The target was the bacterial cobaltochelatase CobN.

Target sequence: MLKIVAIVWQSYYNMLLKASKDIKDFSVKVYSVRALENERQKLEDALKELDDADIVFFYRSNESVWEEIERKVKEGGIKGKIVCLGHDPSYWTLSNWSRTLGSL

Starting minibinder sequence: MKKEAKALGKLLAKFVVYNWKENPNRVYAYTLYREIGAVIIEFAGESDIDVEDLFDDDFDDEEKELFLEFFEEMKEEFEEEMQ

Here is the predicted structure of the unmutated complex.
Amino acid sequence: MLKIVAIVWQSYYNMLLKASKDIKDFSVKVYSVRALENERQKLEDALKELDDADIVFFYRSNESVWEEIERKVKEGGIKGKIVCLGHDPSYWTLSNWSRTLGSL
Amino acid sequence: MKKEAKALGKLLAKFVVYNWKENPNRVYAYTLYREIGAVIIEFAGESDIDVEDLFDDDFDDEEKELFLEFFEEMKEEFEEEMQ
């Protein structure tokens, strides 16, 4: 079964989680970055889930825990496609999926 | 690639619909479109996915209509800004 892991800015968390619960044909796990910042075990669990995700979706914000998430991505062990968005376009460079359609 | 784009596009389409229903503010909606709606369009165009292929039994008729309305309105606004 296809697996999506999403780690997102707190403001998007509740609605993305609600959307994920309506999905029946693939697996979605949604994490609030604020919760990961405050709960070390939850952060470790989320980072482990990235290893076998087919799709990783980030909506990056300005919490320092994003530096740990970036390090995990840059280790190169994540097999899936990575889409990283955020209000600052500099955040998008963490993506390994084309930001300009068809550049991949 | 195609199945991954379709899956992420479907999740984000649901997210956009729920946000539009909960907060029909044009400034907020345009922000969502610029950051998320454009990604849905990119996936549809690059992966040979028709946007309507994102809809299945997990969307009711109202949700499909709201998404298409949101998508067309914001796409037009986005294209004008990019010109």

All structures and effects described here came from computational prediction, not from measurement.

## Variant 1: E35Q + E42D + S47Y

All three substitutions lay in the binder's second helix. Glu35 had hydrogen-bonded to target Tyr59, Glu42 had only grazed target Ser98, Arg99 and Thr100, and Ser47 had lacked a steady partner. The variant outperformed the starting design in silico and became the parent sequence, the basis for further substitutions.

Gln35 packed against target Leu85 and Trp92 and hydrogen-bonded to the Gly86 backbone. Asp42 formed a hydrogen bond to target Ser98, while Tyr47 both packed against and hydrogen-bonded to target Trp97. Broader engagement of this helix probably helped, although no single substitution could be credited.

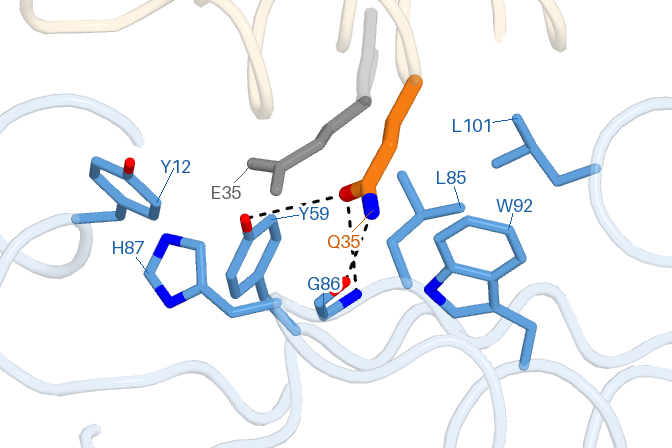
E35Q near target Tyr59, Leu85, Gly86 and Trp92, with the old side chain gray, the new one orange and target residues blue. Dashes in these pictures mark polar contacts in a single prediction; the discussion ignores those that don't recur across predictions.

## Variant 2: L8F + L11Q + Q35M

In the binder's first helix, Leu8 had contacted target Ile55, Phe57, Val83 and Trp97, and Leu11 had nestled among target Ile4, Leu16, Ala19, Ser20, Ile23 and Val28. Binder Gln35 had lain against target Leu85, Gly86 and Trp92. The combination was computed to be highly unfavorable.

The variant could not be placed on the target with confidence, so its contacts were unknown. Phenylalanine may have crowded one hydrophobic site, or glutamine may have buried a polar amide in the other.

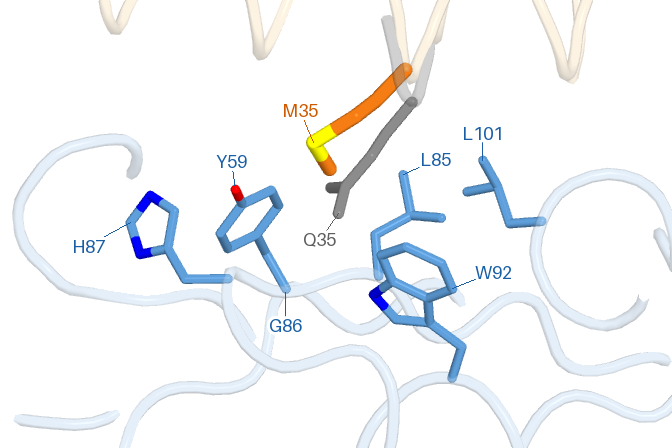
Q35M near target Leu85, Gly86 and Trp92, with the variant overlaid on the earlier design's pose.

## Variant 3: Y18L

Tyr18, in the binder's first helix, had rested on target Met15, Lys18 and Ala19 and hydrogen-bonded to Asp22. Its replacement was predicted to be harmless but offered no gain, and the parent sequence was kept.

Leucine preserved the packing without the hydrogen bond, suggesting that neither the ring nor its hydroxyl was essential.

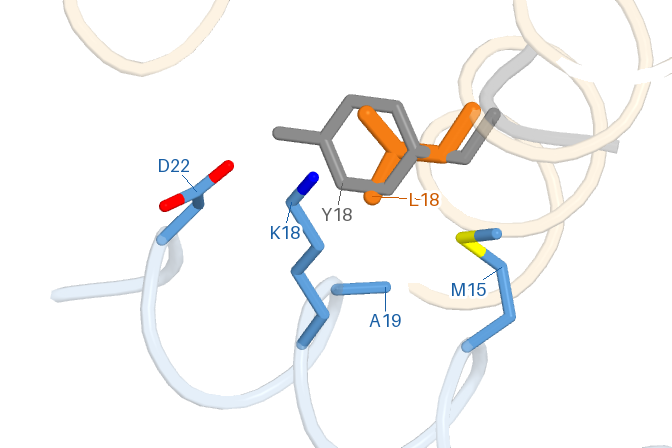
Y18L beside target Met15, Lys18, Ala19 and Asp22.

## Variant 4: D42T

Binder Asp42 had formed a hydrogen bond to target Ser98. With threonine in its place, the variant performed about as well as the parent sequence in silico and was not carried forward.

Thr42 packed against target Thr100 and Leu101 instead. Its methyl group may have supplied enough nonpolar contact to offset the lost bond.

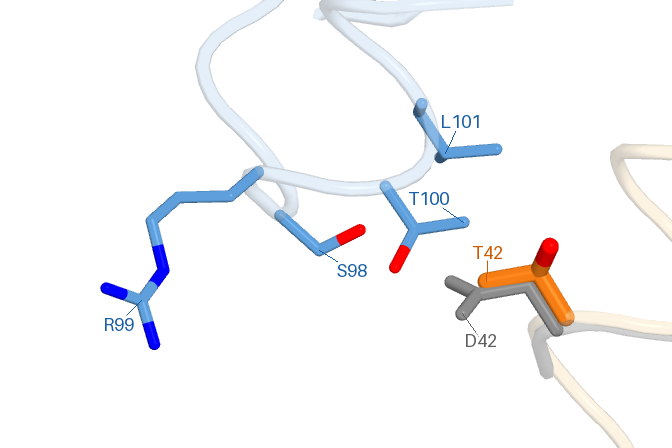
D42T beside target Ser98, Arg99, Thr100 and Leu101.

## Variant 5: A38D

Ala38, in the binder's second helix, had touched target Leu101. The substitution was computed to be neutral and was not retained.

Asp38 only brushed target Thr100, while binder Asp42 gained packing against that residue. Tolerance of a new charge suggested that position 38 lay at the rim of the interface, within reach of water.

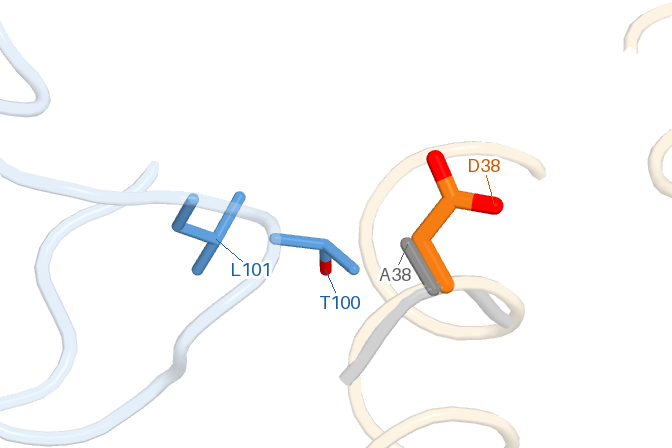
A38D near target Thr100 and Leu101.

## Variant 6: Q35L

Binder Gln35 had combined packing on target Leu85 and Trp92 with a hydrogen bond to the Gly86 backbone. Leucine made no appreciable difference in silico, so glutamine stayed.

Leu35 could not form that bond, but it lay against target Tyr59, Leu85, Gly86 and Trp92. Wider hydrophobic contact apparently compensated.

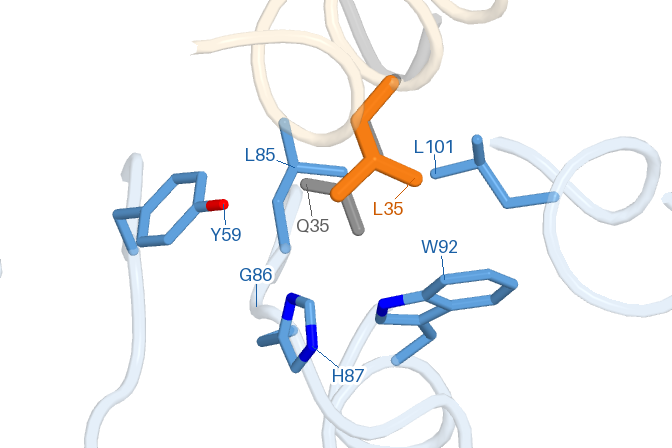
Q35L among target Tyr59, Leu85, Gly86 and Trp92.

## Variant 7: Q35N

This substitution shortened binder Gln35, the partner of target Leu85, Gly86 and Trp92, by one methylene group. The predicted effect was negligible, and the parent sequence stood.

Asn35 reproduced both the packing and the backbone hydrogen bond. The site evidently allowed some latitude in length as well as polarity.

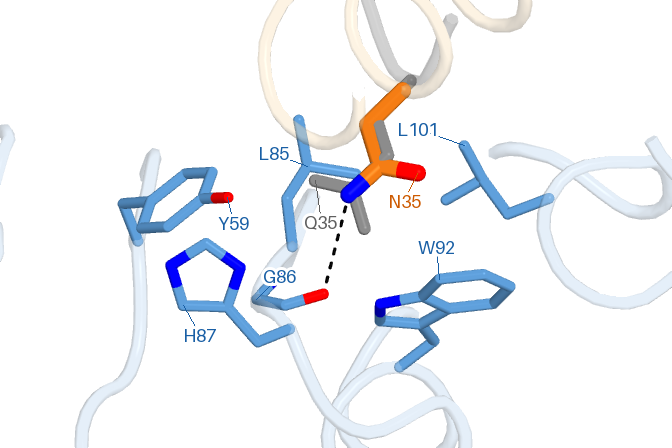
Q35N near target Leu85, Gly86 and Trp92.

## Variant 8: Y18K

Lysine replaced binder Tyr18, which had covered target Met15, Lys18 and Ala19 and donated a hydrogen bond to Asp22. The variant matched the parent sequence in silico without displacing it.

The lysine's hydrocarbon stem maintained the packing, and its amine formed a salt bridge with target Asp22. Exposed ion pairs often yield little because both partners must shed water. As with leucine, the shared packing seemed to matter more than the chemistry at the tip.

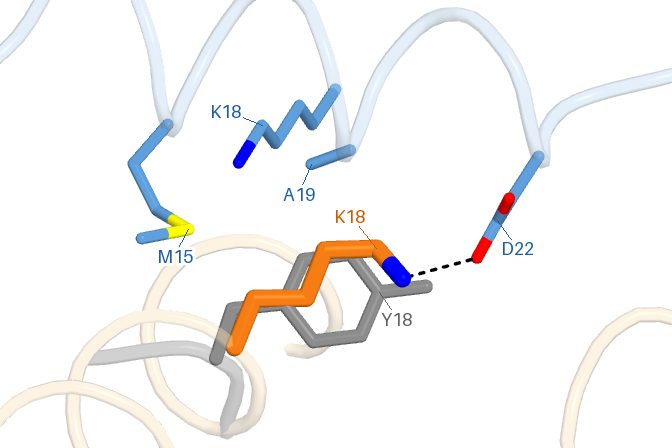
Y18K beside target Met15, Lys18, Ala19 and Asp22.

## Variant 9: E4G

Glu4, near the start of the binder's first helix, had packed against target Leu2, Ile55 and Trp97. The glycine variant underperformed in silico and was set aside.

Gly4 made almost no contact with those residues. Removing the side chain probably left their surfaces uncovered, and glycine's flexibility may also have loosened the helix.

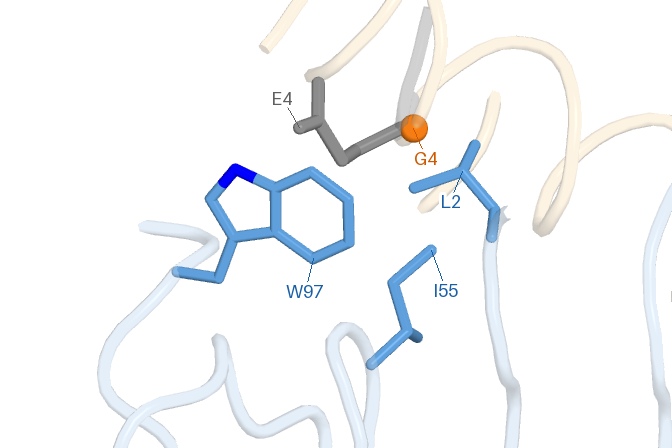
E4G near target Leu2, Ile55 and Trp97.

## Variant 10: K10I

Lys10, in the binder's first helix, had formed a salt bridge with target Asp25 and leaned on Phe26. Isoleucine was predicted to be helpful, and this variant became the parent sequence.

Ile10 kept the contact with target Phe26 and gave up the salt bridge. One turn along the helix, binder Lys14 gained a hydrogen bond to the target Ala19 backbone and packing against Ile23. A hydrophobic partner for the phenyl ring, together with this adjustment, may have outweighed both the lost ion pair and the new proximity of binder Asp57 to the similarly charged target Asp25.

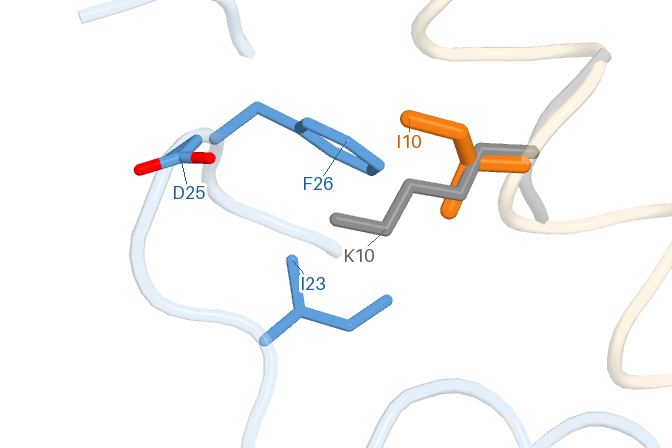
K10I beside target Ile23, Asp25 and Phe26.

## Variant 11: E4K + Y28M + F43L

Binder Glu4 had lain against target Leu2, Ile55 and Trp97. In the binder's second helix, Tyr28 had made no lasting target contact, and Phe43 had packed against target Trp97. Together the substitutions were computed to be unfavorable, and none was kept.

Lys4 and Leu43 touched the same residues as their predecessors, and Met28 remained unengaged. Binder Leu8 exchanged target Phe57 for Trp97, but these small shifts did not identify a cause.

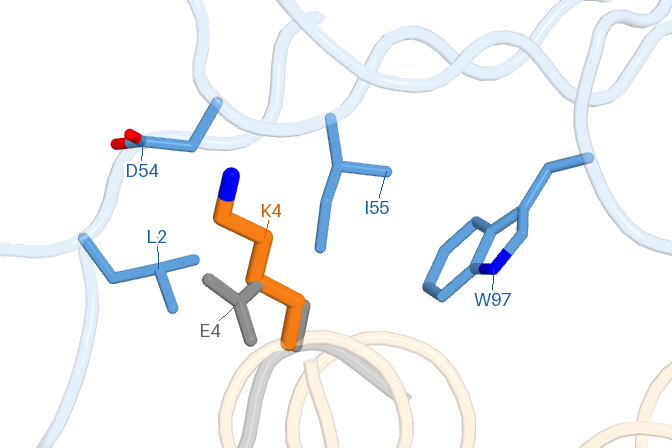
E4K near target Leu2, Asp54, Ile55 and Trp97.

## Variant 12: E4K

Here the charge reversal was made alone at binder Glu4, the neighbor of target Leu2, Ile55 and Trp97. It was predicted to be harmful and was discarded.

Lys4 retained all of that packing, so the contacts did not explain the decline. The result did show that E4K could have been enough to account for the preceding outcome, and that a long side chain alone did not satisfy this position.

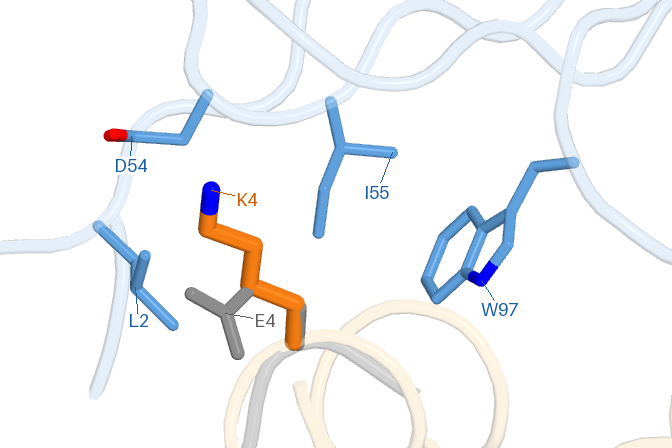
E4K alone, near target Leu2, Asp54, Ile55 and Trp97.

## Variant 13: F43V

Binder Phe43 had rested against the indole ring of target Trp97. Relative to the parent sequence, the valine variant underperformed in silico and was dropped.

Val43 scarcely reached the tryptophan, and binder Leu8 gained contact with target Trp97 while losing Phe57 and Val83. The large aromatic ring had probably both covered the tryptophan and supported the surrounding hydrophobic packing.

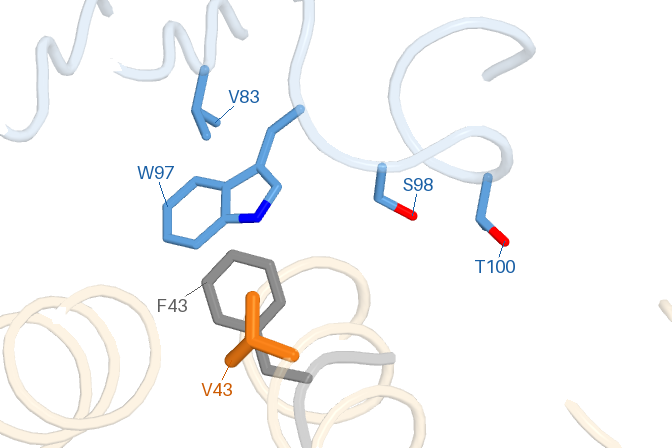
F43V near target Val83, Trp97, Ser98 and Thr100.

## Variant 14: K3A + F15K + F43R

In the binder's first helix, Lys3 had touched target Leu2, and Phe15 had packed against target Tyr12, Met15 and Leu16. Binder Phe43 had contacted target Trp97. This set was predicted to be severely harmful and was rejected.

Ala3 all but lost its contact. Lys15 and Arg43 kept their neighbors, and Arg43 added a hydrogen bond to the target Trp97 backbone, but binder Leu8 and Leu32 lost contact with target Val83 and Tyr12, respectively. Placing charges against nonpolar surfaces was a likely cost, although the individual contributions were not separated.

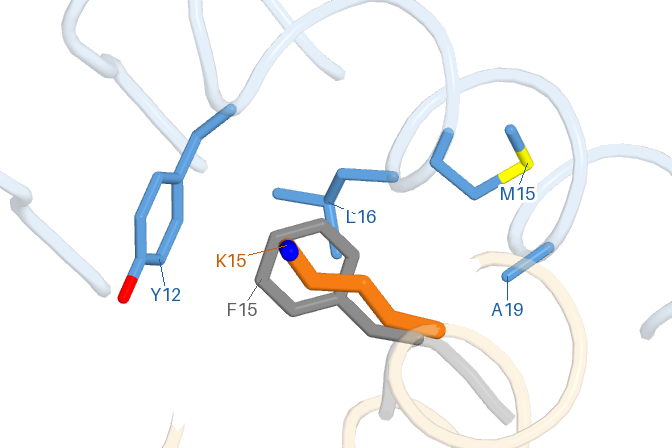
F15K beside target Tyr12, Met15, Leu16 and Ala19.

## Variant 15: E46Q

Glu46, in the binder's second helix, had made only glancing contact with target Arg99. Removing its charge was computed to have essentially no effect, and the parent sequence was unchanged.

Gln46 packed against the arginine. This peripheral contact apparently contributed little, whether the side chain was an acid or an amide.

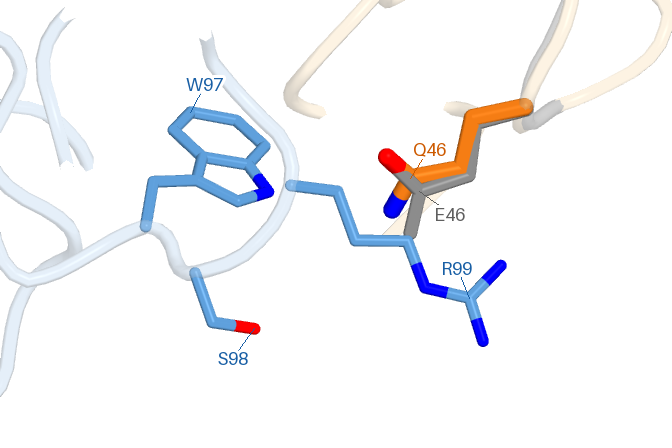
E46Q near target Trp97, Ser98 and Arg99.

## Variant 16: E4Y + A5D + E22F

These substitutions all fell in the binder's first helix, where Glu4 had contacted target Leu2, Ile55 and Trp97, Ala5 had touched Trp97, and Glu22 had touched Met15. The variant underperformed by a wide margin in silico and was not pursued.

Tyr4 kept target Leu2 and Ile55 but lost Trp97, as did binder Met1. Asp5 formed a salt bridge with target Lys81 while still lying against the tryptophan, and Phe22 stayed on target Met15. Disturbed packing around Trp97 and a carboxylate beside its ring were plausible causes, though neither was isolated.

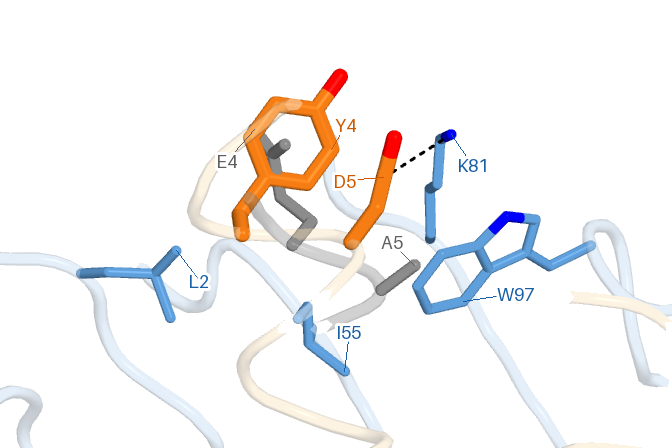
E4Y + A5D near target Leu2, Ile55, Lys81 and Trp97.

## Variant 17: E4L + E22D + D56E

Binder Glu4 had packed on target Leu2, Ile55 and Trp97, and binder Glu22 on target Met15. Asp56, in a binder loop, had just skimmed target Ile23. The computed effect was unfavorable, so the parent sequence remained.

Leu4 and Asp22 preserved the earlier packing, Glu56 had no consistent partner, and binder Lys14 lost its hydrogen bond to the target Ala19 backbone. The contacts gave no clear explanation, but once again a variant lacking Glu4 had fallen short.

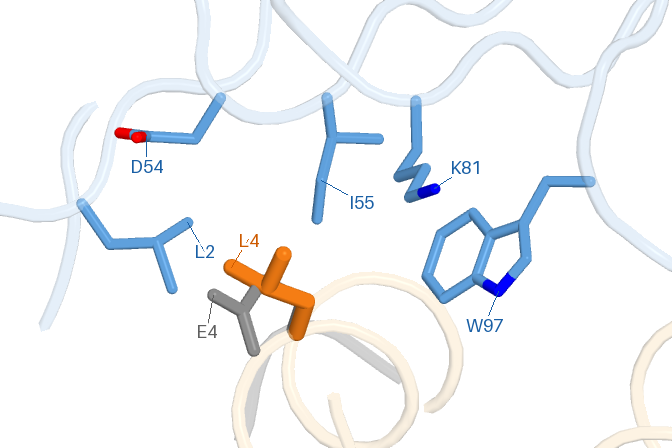
E4L near target Leu2, Ile55, Lys81 and Trp97.

## Variant 18: A7V + Q35M + V39T

Ala7, in the binder's first helix, had touched target Phe26. In its second helix, Gln35 had hydrogen-bonded to target Tyr59 and the Gly86 backbone and packed on Leu85 and Trp92, while Val39 had contacted target Leu85 and Thr100. These substitutions were predicted to be harmful as a group and were not adopted.

Val7 extended its contacts to target Leu2, Ile4 and Ile55. Met35 packed much as leucine had, without hydrogen bonds, and Thr39 made only marginal contact. Since leucine had been tolerated at position 35, crowding by Val7 or weakened packing by Thr39 seemed at least as plausible a cause as the lost bonds.

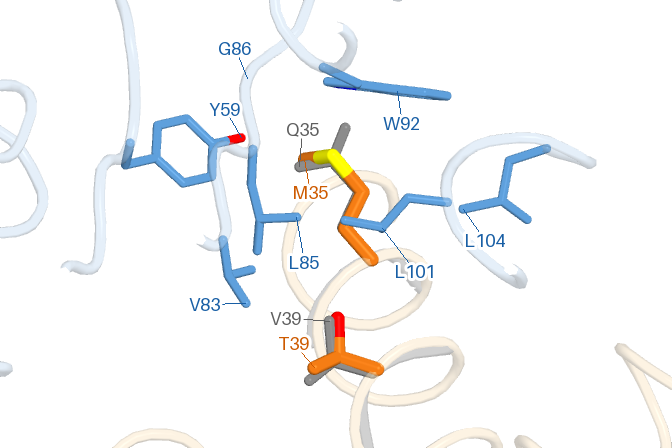
Q35M + V39T near target Tyr59, Val83, Leu85, Gly86 and Trp92.

## What the target favored

The best design was variant 10, which carried K10I + E35Q + E42D + S47Y. It outperformed the starting design in silico, and its interface was predicted with confidence.

Final minibinder sequence: MKKEAKALGILLAKFVVYNWKENPNRVYAYTLYRQIGAVIIDFAGEYDIDVEDLFDDDFDDEEKELFLEFFEEMKEEFEEEMQ

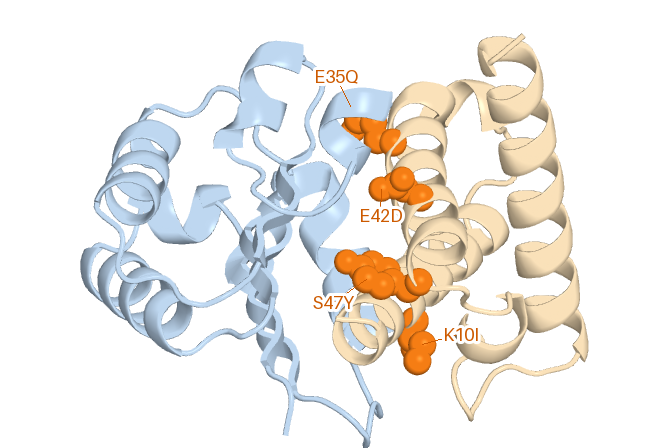
The final complex, with the target pale blue, the binder pale orange and side chains differing from the start shown as orange spheres.

The predictions favored a largely hydrophobic face on the binder's first helix. Leu8 covered target Ile55, Phe57 and Val83, Leu11 sat among target Ile4, Leu16 and Ala19, and Phe15 lay against target Tyr12, Met15 and Leu16. These binder residues were changed only in combinations, but those combinations fared very poorly. Isoleucine was preferred to lysine at position 10, beside target Phe26. Glutamate was favored at position 4, where glycine and lysine each underperformed alone.

On the binder's second helix, the predictions favored a large aromatic residue at position 43 against target Trp97, with Tyr47 hydrogen-bonding to the same tryptophan. Position 35 accepted glutamine, asparagine or leucine against target Leu85 and Trp92. Asp42 engaged target Arg99 and Thr100 in the final model, although threonine had served equally well in an earlier parent sequence. Positions 18, 38 and 46 also tolerated the substitutions tried.

The predictions argued against shrinking binder residues 4 or 43 and, less directly, against placing polar or charged groups on the target's hydrophobic patches. Added salt bridges were no reliable route to better predicted binding, and preserving the nonpolar packing appeared to matter more.